Engineer: The target is a GRAM domain-containing protein from Mycobacteriales: MNDDDAPQQTWRARRPVGRGLAAGELQLTRTHVVFEPKGLAARVDGLRFSVAVKHLVAAGTVPGSGGWFARKIDRLCLTLGDGSQWEFVVDDLPGAVEAIQGRLAQPGR

The starting binder is a nanobody: QLQLVESGGGLVQAGGSMRLSCAASRNDGIYYYGWHRQAPGKQRELVAKIVGGDTDYADSVKGRFTISRDNTKNTVYLQMNSLKVEDTAVYYCAASLFDSNGAYWGQGTQVTVSS

Structure prediction before any mutation:
Amino acid sequence: MNDDDAPQQTWRARRPVGRGLAAGELQLTRTHVVFEPKGLAARVDGLRFSVAVKHLVAAGTVPGSGGWFARKIDRLCLTLGDGSQWEFVVDDLPGAVEAIQGRLAQPGR
Amino acid sequence: QLQLVESGGGLVQAGGSMRLSCAASRNDGIYYYGWHRQAPGKQRELVAKIVGGDTDYADSVKGRFTISRDNTKNTVYLQMNSLKVEDTAVYYCAASLFDSNGAYWGQGTQVTVSS
């Protein structure tokens, strides 16, 4: 089993970029949460996101609101140890939250 | 909501010991407790954490620092032994709830280690 490099769970996801959404895949490896841009978004530098689970302090949900169109969608929110937050629109959001919260419990075992 | 209050910081000589406390306003629904620190001009970094009953430590503090929890008092401790000047920082308690989208942080307590 390649725990360090291969994703153990994946979800179709989109990353907010300006007023749009960049298509990709959210990946949970043994040690990292990764957003891998796909399709046309893969042609754009700087859209990949990768963070070690050991730097996360929270994974939760930002509920959709009456604001801008993309903000009407419930989103995954990852909070890092420096207080910064990163959001993704994720298919099966409850499953992604549960999986990432579980990995915080046993990071890199 | 969740409130965290740190205490126990101060001035200590190198080689000494100090115990930090973090009192939490509730005990249920928390899946993450942590001590983080930030030295001047540096990024905040993990020191020690308890997640689901398991503990983990930054390499720089392993064997010297111990995180522990008293569930009856809603309190998390950081025992710091063999303190070094490089341990000087503001120490923050953090906790995360299953039903929130972020972490809660205390206001921080200064630890200063003098040579």

Where do they meet?

Analyst: Mainly along a target strand from Val57 to Thr61 and a helix carrying Gln101, Leu104 and Ala105. All three binder CDR loops take part. Numbering runs sequentially along each chain, without an antibody scheme. The structures and binding changes are all computed, not measured in the lab.

Engineer: Binder Ala103, in CDR3, rests against target Val57. Say whether Ala103Lys raises predicted binding.

Analyst: It doesn't; it lowers it sharply. The mutant has no reliable placement on the target, so its contacts are unknown. A long, charged lysine probably fits poorly where a methyl group meets a valine.

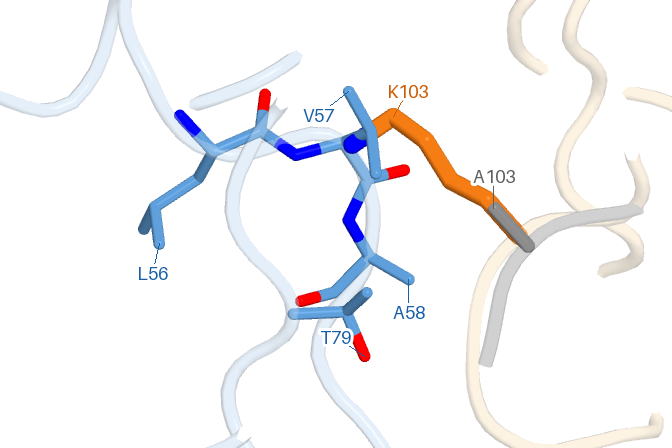
Ala103Lys is overlaid on the parent pose, with the old side chain gray, the new one orange, and target Leu56, Val57, Ala58 and Thr79 blue. Here and below, any dashes link polar atoms that lie close in one sampled model; the text goes by what most predictions agree on, which may be fewer bonds.

Engineer: Binder Tyr31, in CDR1, hydrogen-bonds to the backbone of target Ala59 and lies against Gln101. Judge Tyr31Asp: does predicted binding drop?

Analyst: Yes, steeply, and no dependable complex emerges. Aspartate likely loses the ring's packing and brings a charge that is costly to bury.

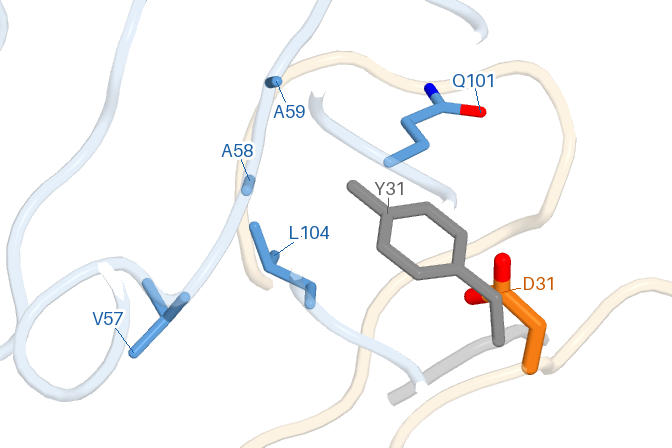
Tyr31Asp is overlaid on the parent pose near target Ala59, Gln101 and Leu104.

Engineer: Binder Ser96, in CDR3, hydrogen-bonds to the backbone of target Val57 and touches Ala58. Is Ser96Leu predicted to bind more tightly than the parent sequence?

Analyst: No; modelled binding is far weaker, with the pose unresolved. Leucine's side chain cannot make that bond and may crowd the strand.

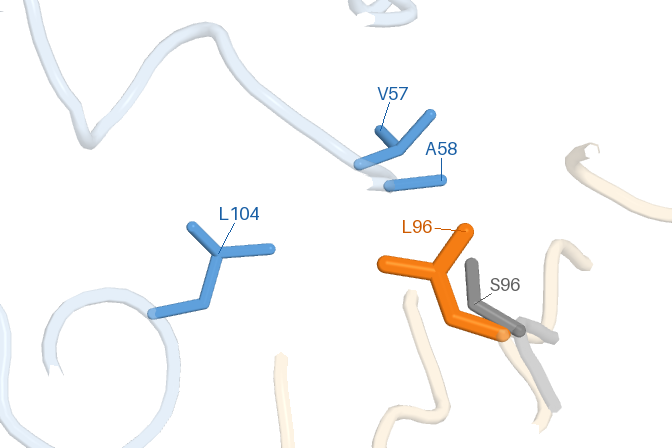
Ser96Leu is overlaid on the parent pose near target Val57, Ala58 and Leu104.

Engineer: Binder Gly102, in CDR3, grazes target Ala58, Thr79 and Gln85. Does Gly102Tyr raise predicted binding?

Analyst: It doesn't; it lowers it greatly, leaving no trustworthy contacts. The loop may need glycine's small size or backbone freedom here.

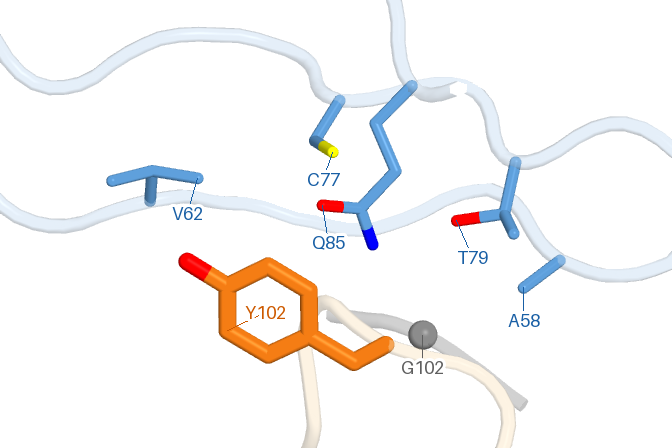
Gly102Tyr is shown with target Ala58, Thr79 and Gln85.

Engineer: Take Tyr31Phe + Asp54Gly + Ser96Asp. Binder Tyr31 and Ser96 both bond to the target strand, while Asp54, in CDR2, brushes target Ala105. Does predicted binding drop?

Analyst: Yes, heavily, and the placement is uncertain. Two bonding hydroxyls go and a charge arrives beside the strand, but no single substitution can take the blame.

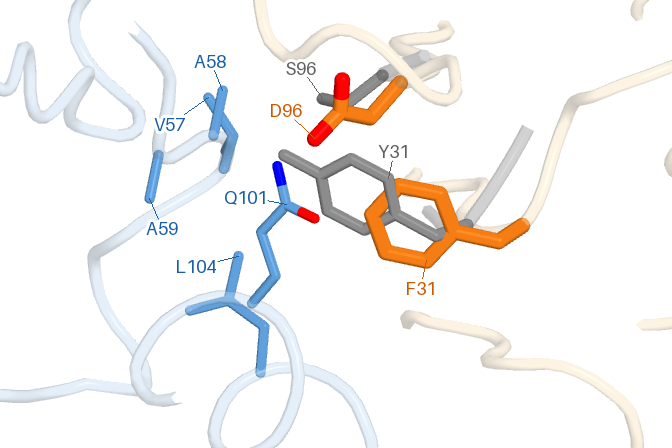
Tyr31Phe + Ser96Asp is overlaid on the parent pose near target Val57, Ala59 and Gln101.

Engineer: In the binder, CDR2's Val51 touches target Leu104 and Ala105, CDR3's Asn101 lies along target Gly60 to Val62, and Ala103 meets target Val57. Is Val51Ile + Asn101Trp + Ala103Pro expected to bind more tightly?

Analyst: No; predicted binding is much weaker, without a clear pose. Added bulk or proline's rigid backbone could be responsible, and their effects can't be separated.

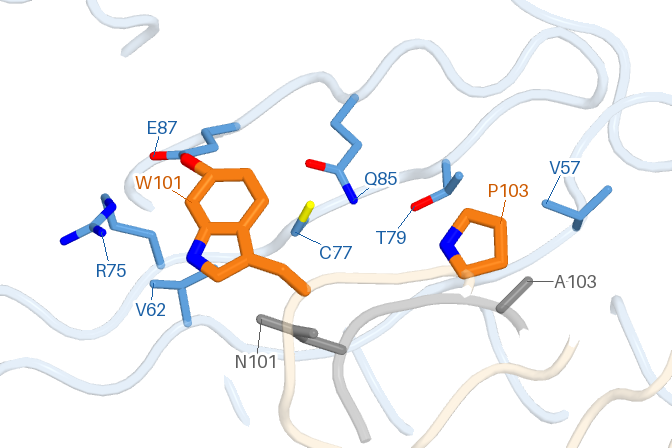
Asn101Trp + Ala103Pro is shown with target Val57, Val62, Cys77 and Thr79.

Engineer: Binder Tyr32, in CDR1, leans on target Val57. Say whether Tyr32Asp raises predicted binding.

Analyst: It doesn't; it lowers it sharply. The new contacts can't be read, but a short carboxylate seems a poor cover for a hydrophobic valine.

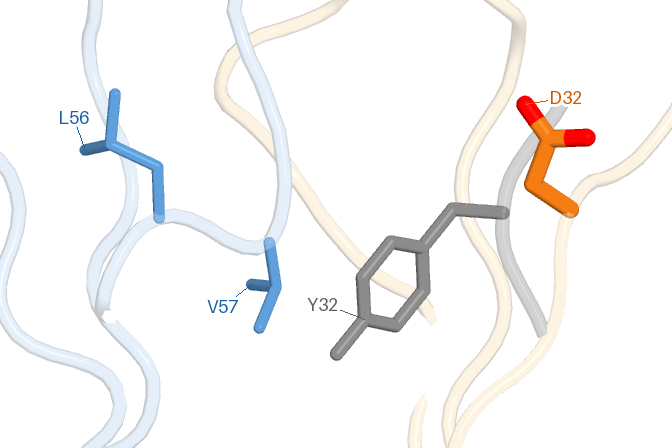
Tyr32Asp is overlaid on the parent pose near target Leu56 and Val57.

Engineer: Tyr32His puts a different ring at that contact with target Val57. Does predicted binding drop?

Analyst: Yes, by a wide margin, with no settled placement. A ring alone is apparently insufficient, perhaps because histidine is smaller and more polar.

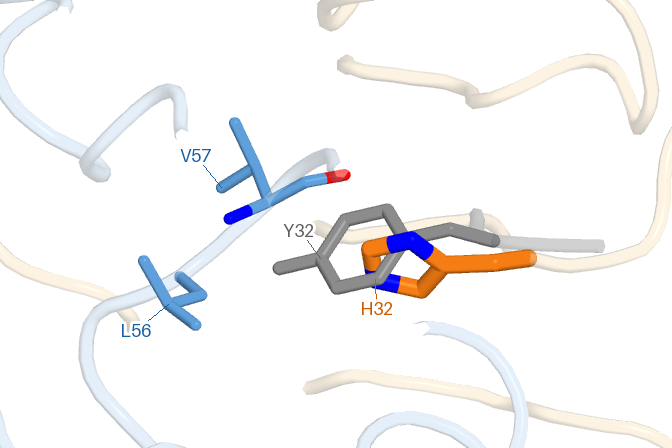
Tyr32His is overlaid on the parent pose beside target Leu56 and Val57.

Engineer: Asn101Leu replaces the binder's amide beside target Gly60, Thr61 and Val62. Is it predicted to bind more tightly?

Analyst: No; modelled binding is weaker, though the loss is less severe than the earlier ones. The pose is doubtful, and hydrophobicity by itself doesn't seem to help here.

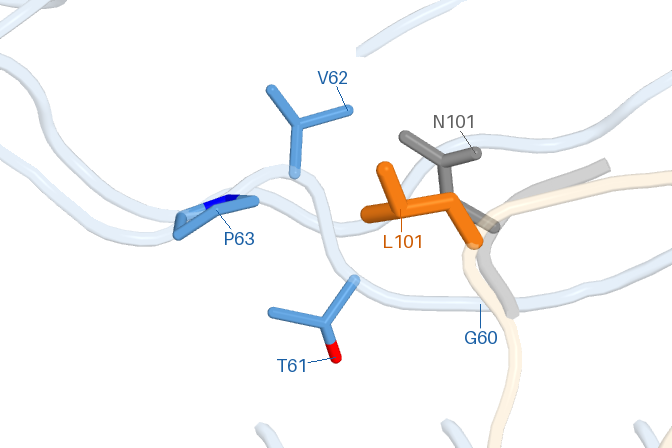
Asn101Leu is shown with target Gly60, Thr61, Val62 and Pro63.

Engineer: Return to binder Ser96 and its bond to target Val57. Does Ser96Met raise predicted binding?

Analyst: It doesn't; it lowers it greatly, and no credible complex forms. Methionine is more flexible than leucine, but likewise lacks the hydroxyl and probably needs too much room.

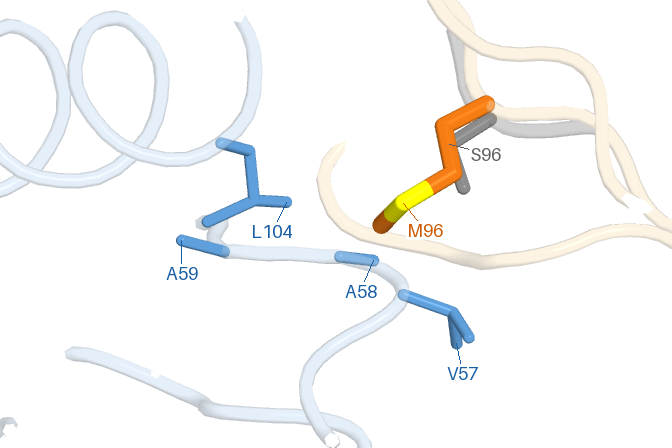
Ser96Met is overlaid on the parent pose near target Val57, Ala58 and Ala59.

Engineer: Judge Gly102Asp, where the binder's glycine skims target Ala58, Thr79 and Gln85. Does predicted binding drop?

Analyst: Yes, steeply, with the contacts unresolved. An acid and an aromatic both fare badly, which suggests the trouble lies in losing glycine.

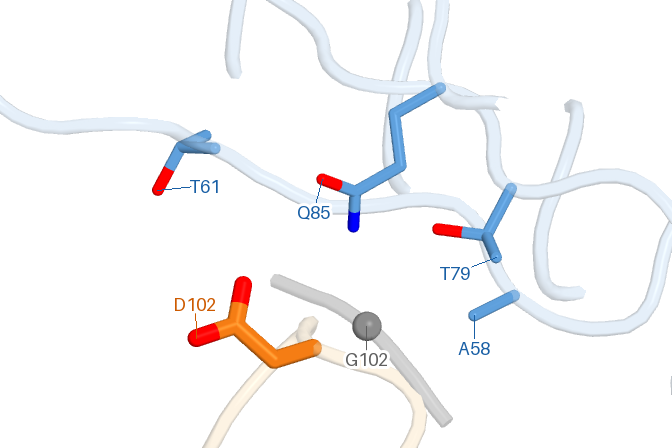
Gly102Asp is shown with target Ala58, Thr61, Thr79 and Gln85.

Engineer: Val51Met + Asn101Ser + Gly102Ile changes that glycine along with the binder's valine on the target helix and asparagine on the strand. Is tighter binding predicted?

Analyst: No; computed binding is far weaker, and the binder has no reliable position. Replacing Gly102 could be enough, given the single mutants, though the other substitutions may contribute.

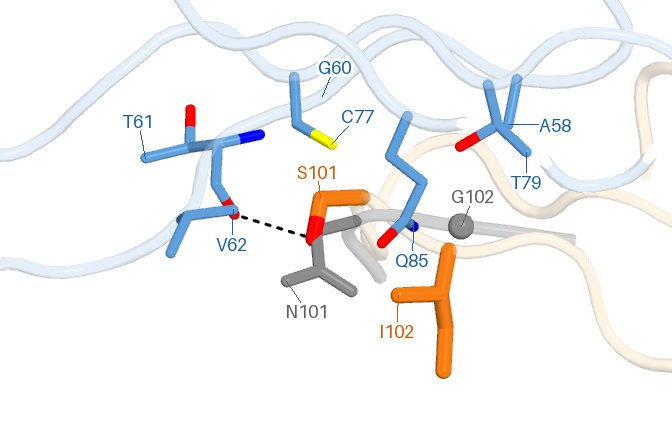
Asn101Ser + Gly102Ile is shown with target Ala58, Gly60, Val62 and Thr79.

Engineer: Tyr32Lys swaps the binder's ring on target Val57 for a long, positive side chain. Does it raise predicted binding?

Analyst: It doesn't; it lowers it sharply, leaving the pose uncertain. Together with aspartate and histidine, this suggests that the target valine favors a broad aromatic face.

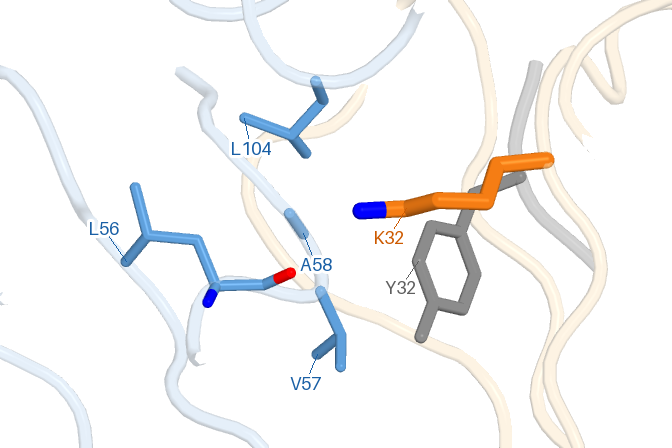
Tyr32Lys is overlaid on the parent pose near target Leu56, Val57 and Ala58.

Engineer: Judge Asn101Ile, again at the binder's contact with target Gly60 to Val62. Does predicted binding drop?

Analyst: No, it climbs, and this mutant becomes the parent sequence. Binder Ile101 makes a backbone-to-backbone hydrogen bond with target Gly60 and nestles against Val62 and Cys77. Since leucine loses ground, shape probably matters: isoleucine branches next to the backbone, which favors the extended conformation used in strand pairing.

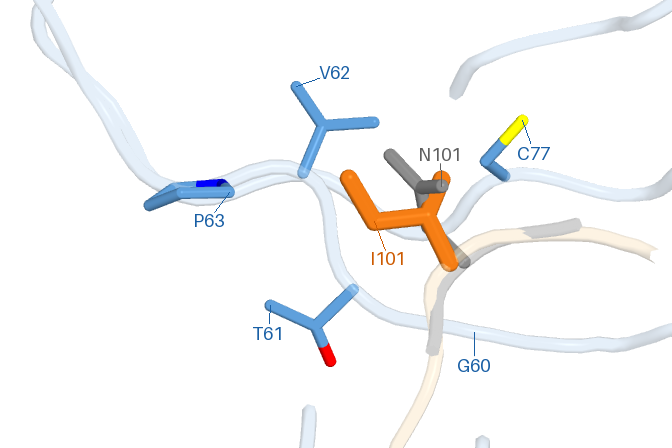
Asn101Ile is shown with target Gly60, Val62 and Cys77.

Engineer: Next door, binder Ser100 has only glancing contact with target Ala59, Gly60 and Thr61. Is Ser100Asn predicted to bind more tightly than the new parent sequence?

Analyst: No; modelled binding is much weaker, with no dependable pose. Serine's slight contacts don't explain so large a loss, though asparagine might alter the loop's shape.

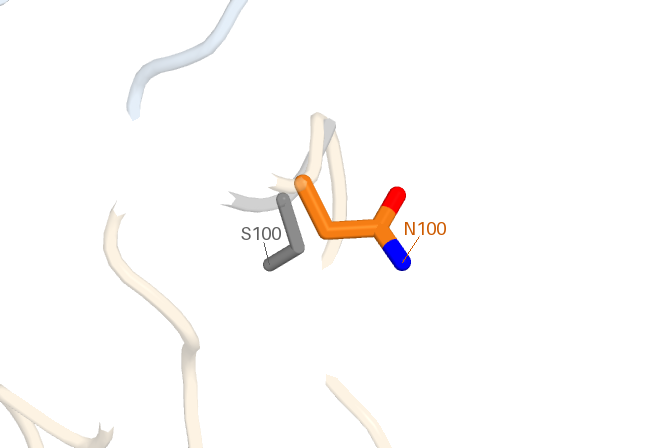
Ser100Asn is shown with no target residue close enough to draw.

Engineer: Binder Leu97, in CDR3, only just reaches target Gln101. Say whether Leu97Gly raises predicted binding.

Analyst: It does, and it joins Asn101Ile in the parent sequence. The glycine still only grazes target Gln101, but contacts shift elsewhere. In the binder's framework, His36 hydrogen-bonds to the backbone of target Gly81, and Arg44 settles against target Asp82. Binder Phe98 gains target Ala105, while binder Val51 loses target Leu104. A more flexible loop may let the nanobody seat itself differently.

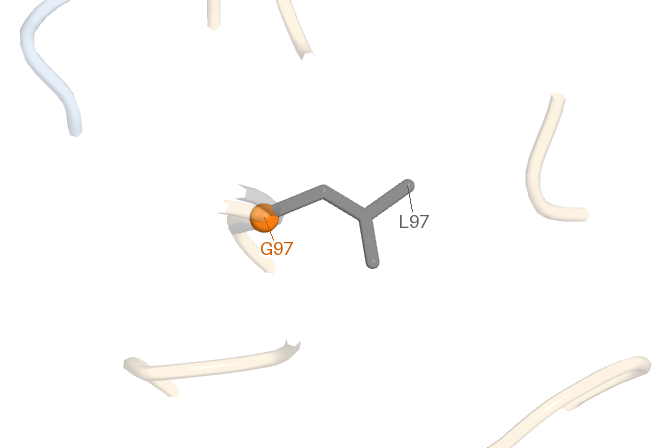
Leu97Gly is shown with no target residue within drawing range.

Engineer: Now take Tyr31Phe + Asp54Gly + Ile101Asn. In this parent sequence, Tyr31 bonds to target Ala59 and touches target Gln101, Leu104 and Ala105. Binder Asp54 rests on target Pro107, and binder Ile101 bonds to target Gly60 while touching Thr61 and Val62. Does predicted binding drop?

Analyst: No, it climbs, and all three substitutions are kept. Binder Phe31 gives up the hydrogen bond but retains the helix contacts, Gly54 merely brushes target Pro107, and binder Asn101 has no consistent partner. Meanwhile, the backbones of binder Gly97 and Asp99 gain hydrogen bonds to target Gln101, and binder Ser100 pairs backbone to backbone with target Thr61.

Those new bonds may outweigh the losses, though no one substitution can be credited. Tyr31Phe + Asp54Gly also appears in the earlier mutant with Ser96Asp, which casts suspicion on that aspartate, although the parent sequence differs.

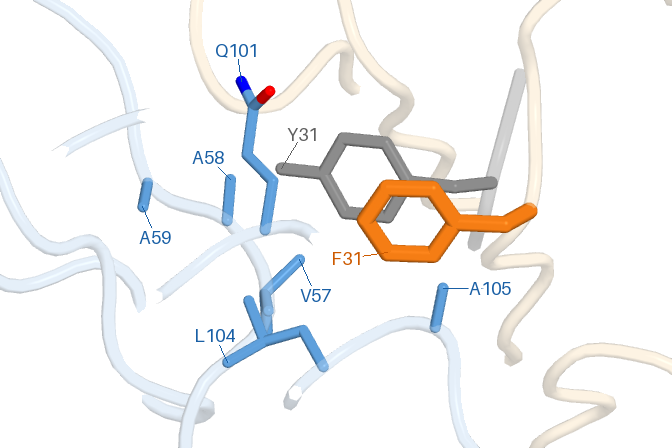
Tyr31Phe is shown with target Ala59, Gln101, Leu104 and Ala105.

Engineer: In the binder's CDR3, Ala94 skims target Val57, Gly97 and Phe98 bond through their backbones to target Gln101, and Phe98 also presses on target Gln101 and Ala105. Is Ala94Leu + Gly97Leu + Phe98Gln predicted to bind more tightly?

Analyst: No; computed binding is far weaker, and the placement is unreliable. Restoring Leu97 reverses an earlier gain, and glutamine removes a ring from against the helix. Either could hurt, as could the bulk at binder position 94.

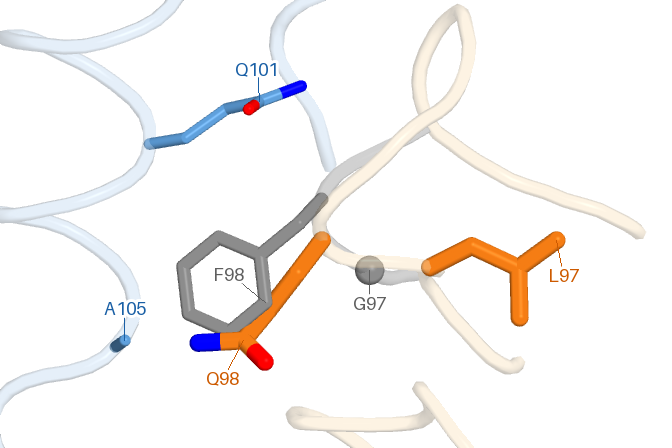
Gly97Leu + Phe98Gln is overlaid on the parent pose near target Gln101 and Ala105.

Engineer: Which design comes out best overall?

Analyst: The one carrying Tyr31Phe + Asp54Gly + Leu97Gly, with position 101 back to asparagine: QLQLVESGGGLVQAGGSMRLSCAASRNDGIFYYGWHRQAPGKQRELVAKIVGGGTDYADSVKGRFTISRDNTKNTVYLQMNSLKVEDTAVYYCAASGFDSNGAYWGQGTQVTVSS

Its predicted binding is far better than the starting design's, with moderate confidence in the modelled interface.

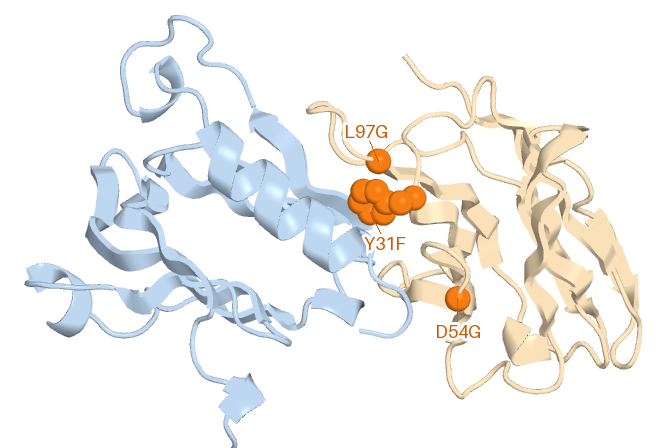
The final complex shows the target in pale blue and the binder in pale orange, with side chains that differ from the start as orange spheres.

Engineer: So what does this target want from a binder?

Analyst: The predictions favor aromatic rings on its exposed side chains and hydrogen bonds along its backbone. Binder Phe31 and Phe98 cover the target helix around Gln101 and Ala105, helped by binder Val51. Binder Tyr32 covers target Val57, while the small hydroxyl side chain of binder Ser96 bonds to that valine's backbone. Binder His36, Arg44 and Lys49 add contacts with target Gly81, Asp82 and Lys54, respectively.

They also favor a CDR3 whose own backbone can reach target Gln101 and Thr61, with glycine at binder positions 97 and 102 and serine at 100. Binder position 101 seems to depend on context: isoleucine helps in the starting design and leucine hurts, yet the best design has asparagine.

For predicted binding, avoid aspartate at binder position 31, charged or smaller polar residues at 32, bulk at 96, asparagine at 100, replacing Gly102, and lysine in place of Ala103. Even residues that hardly meet the target can matter greatly, probably because they shape the loop that does.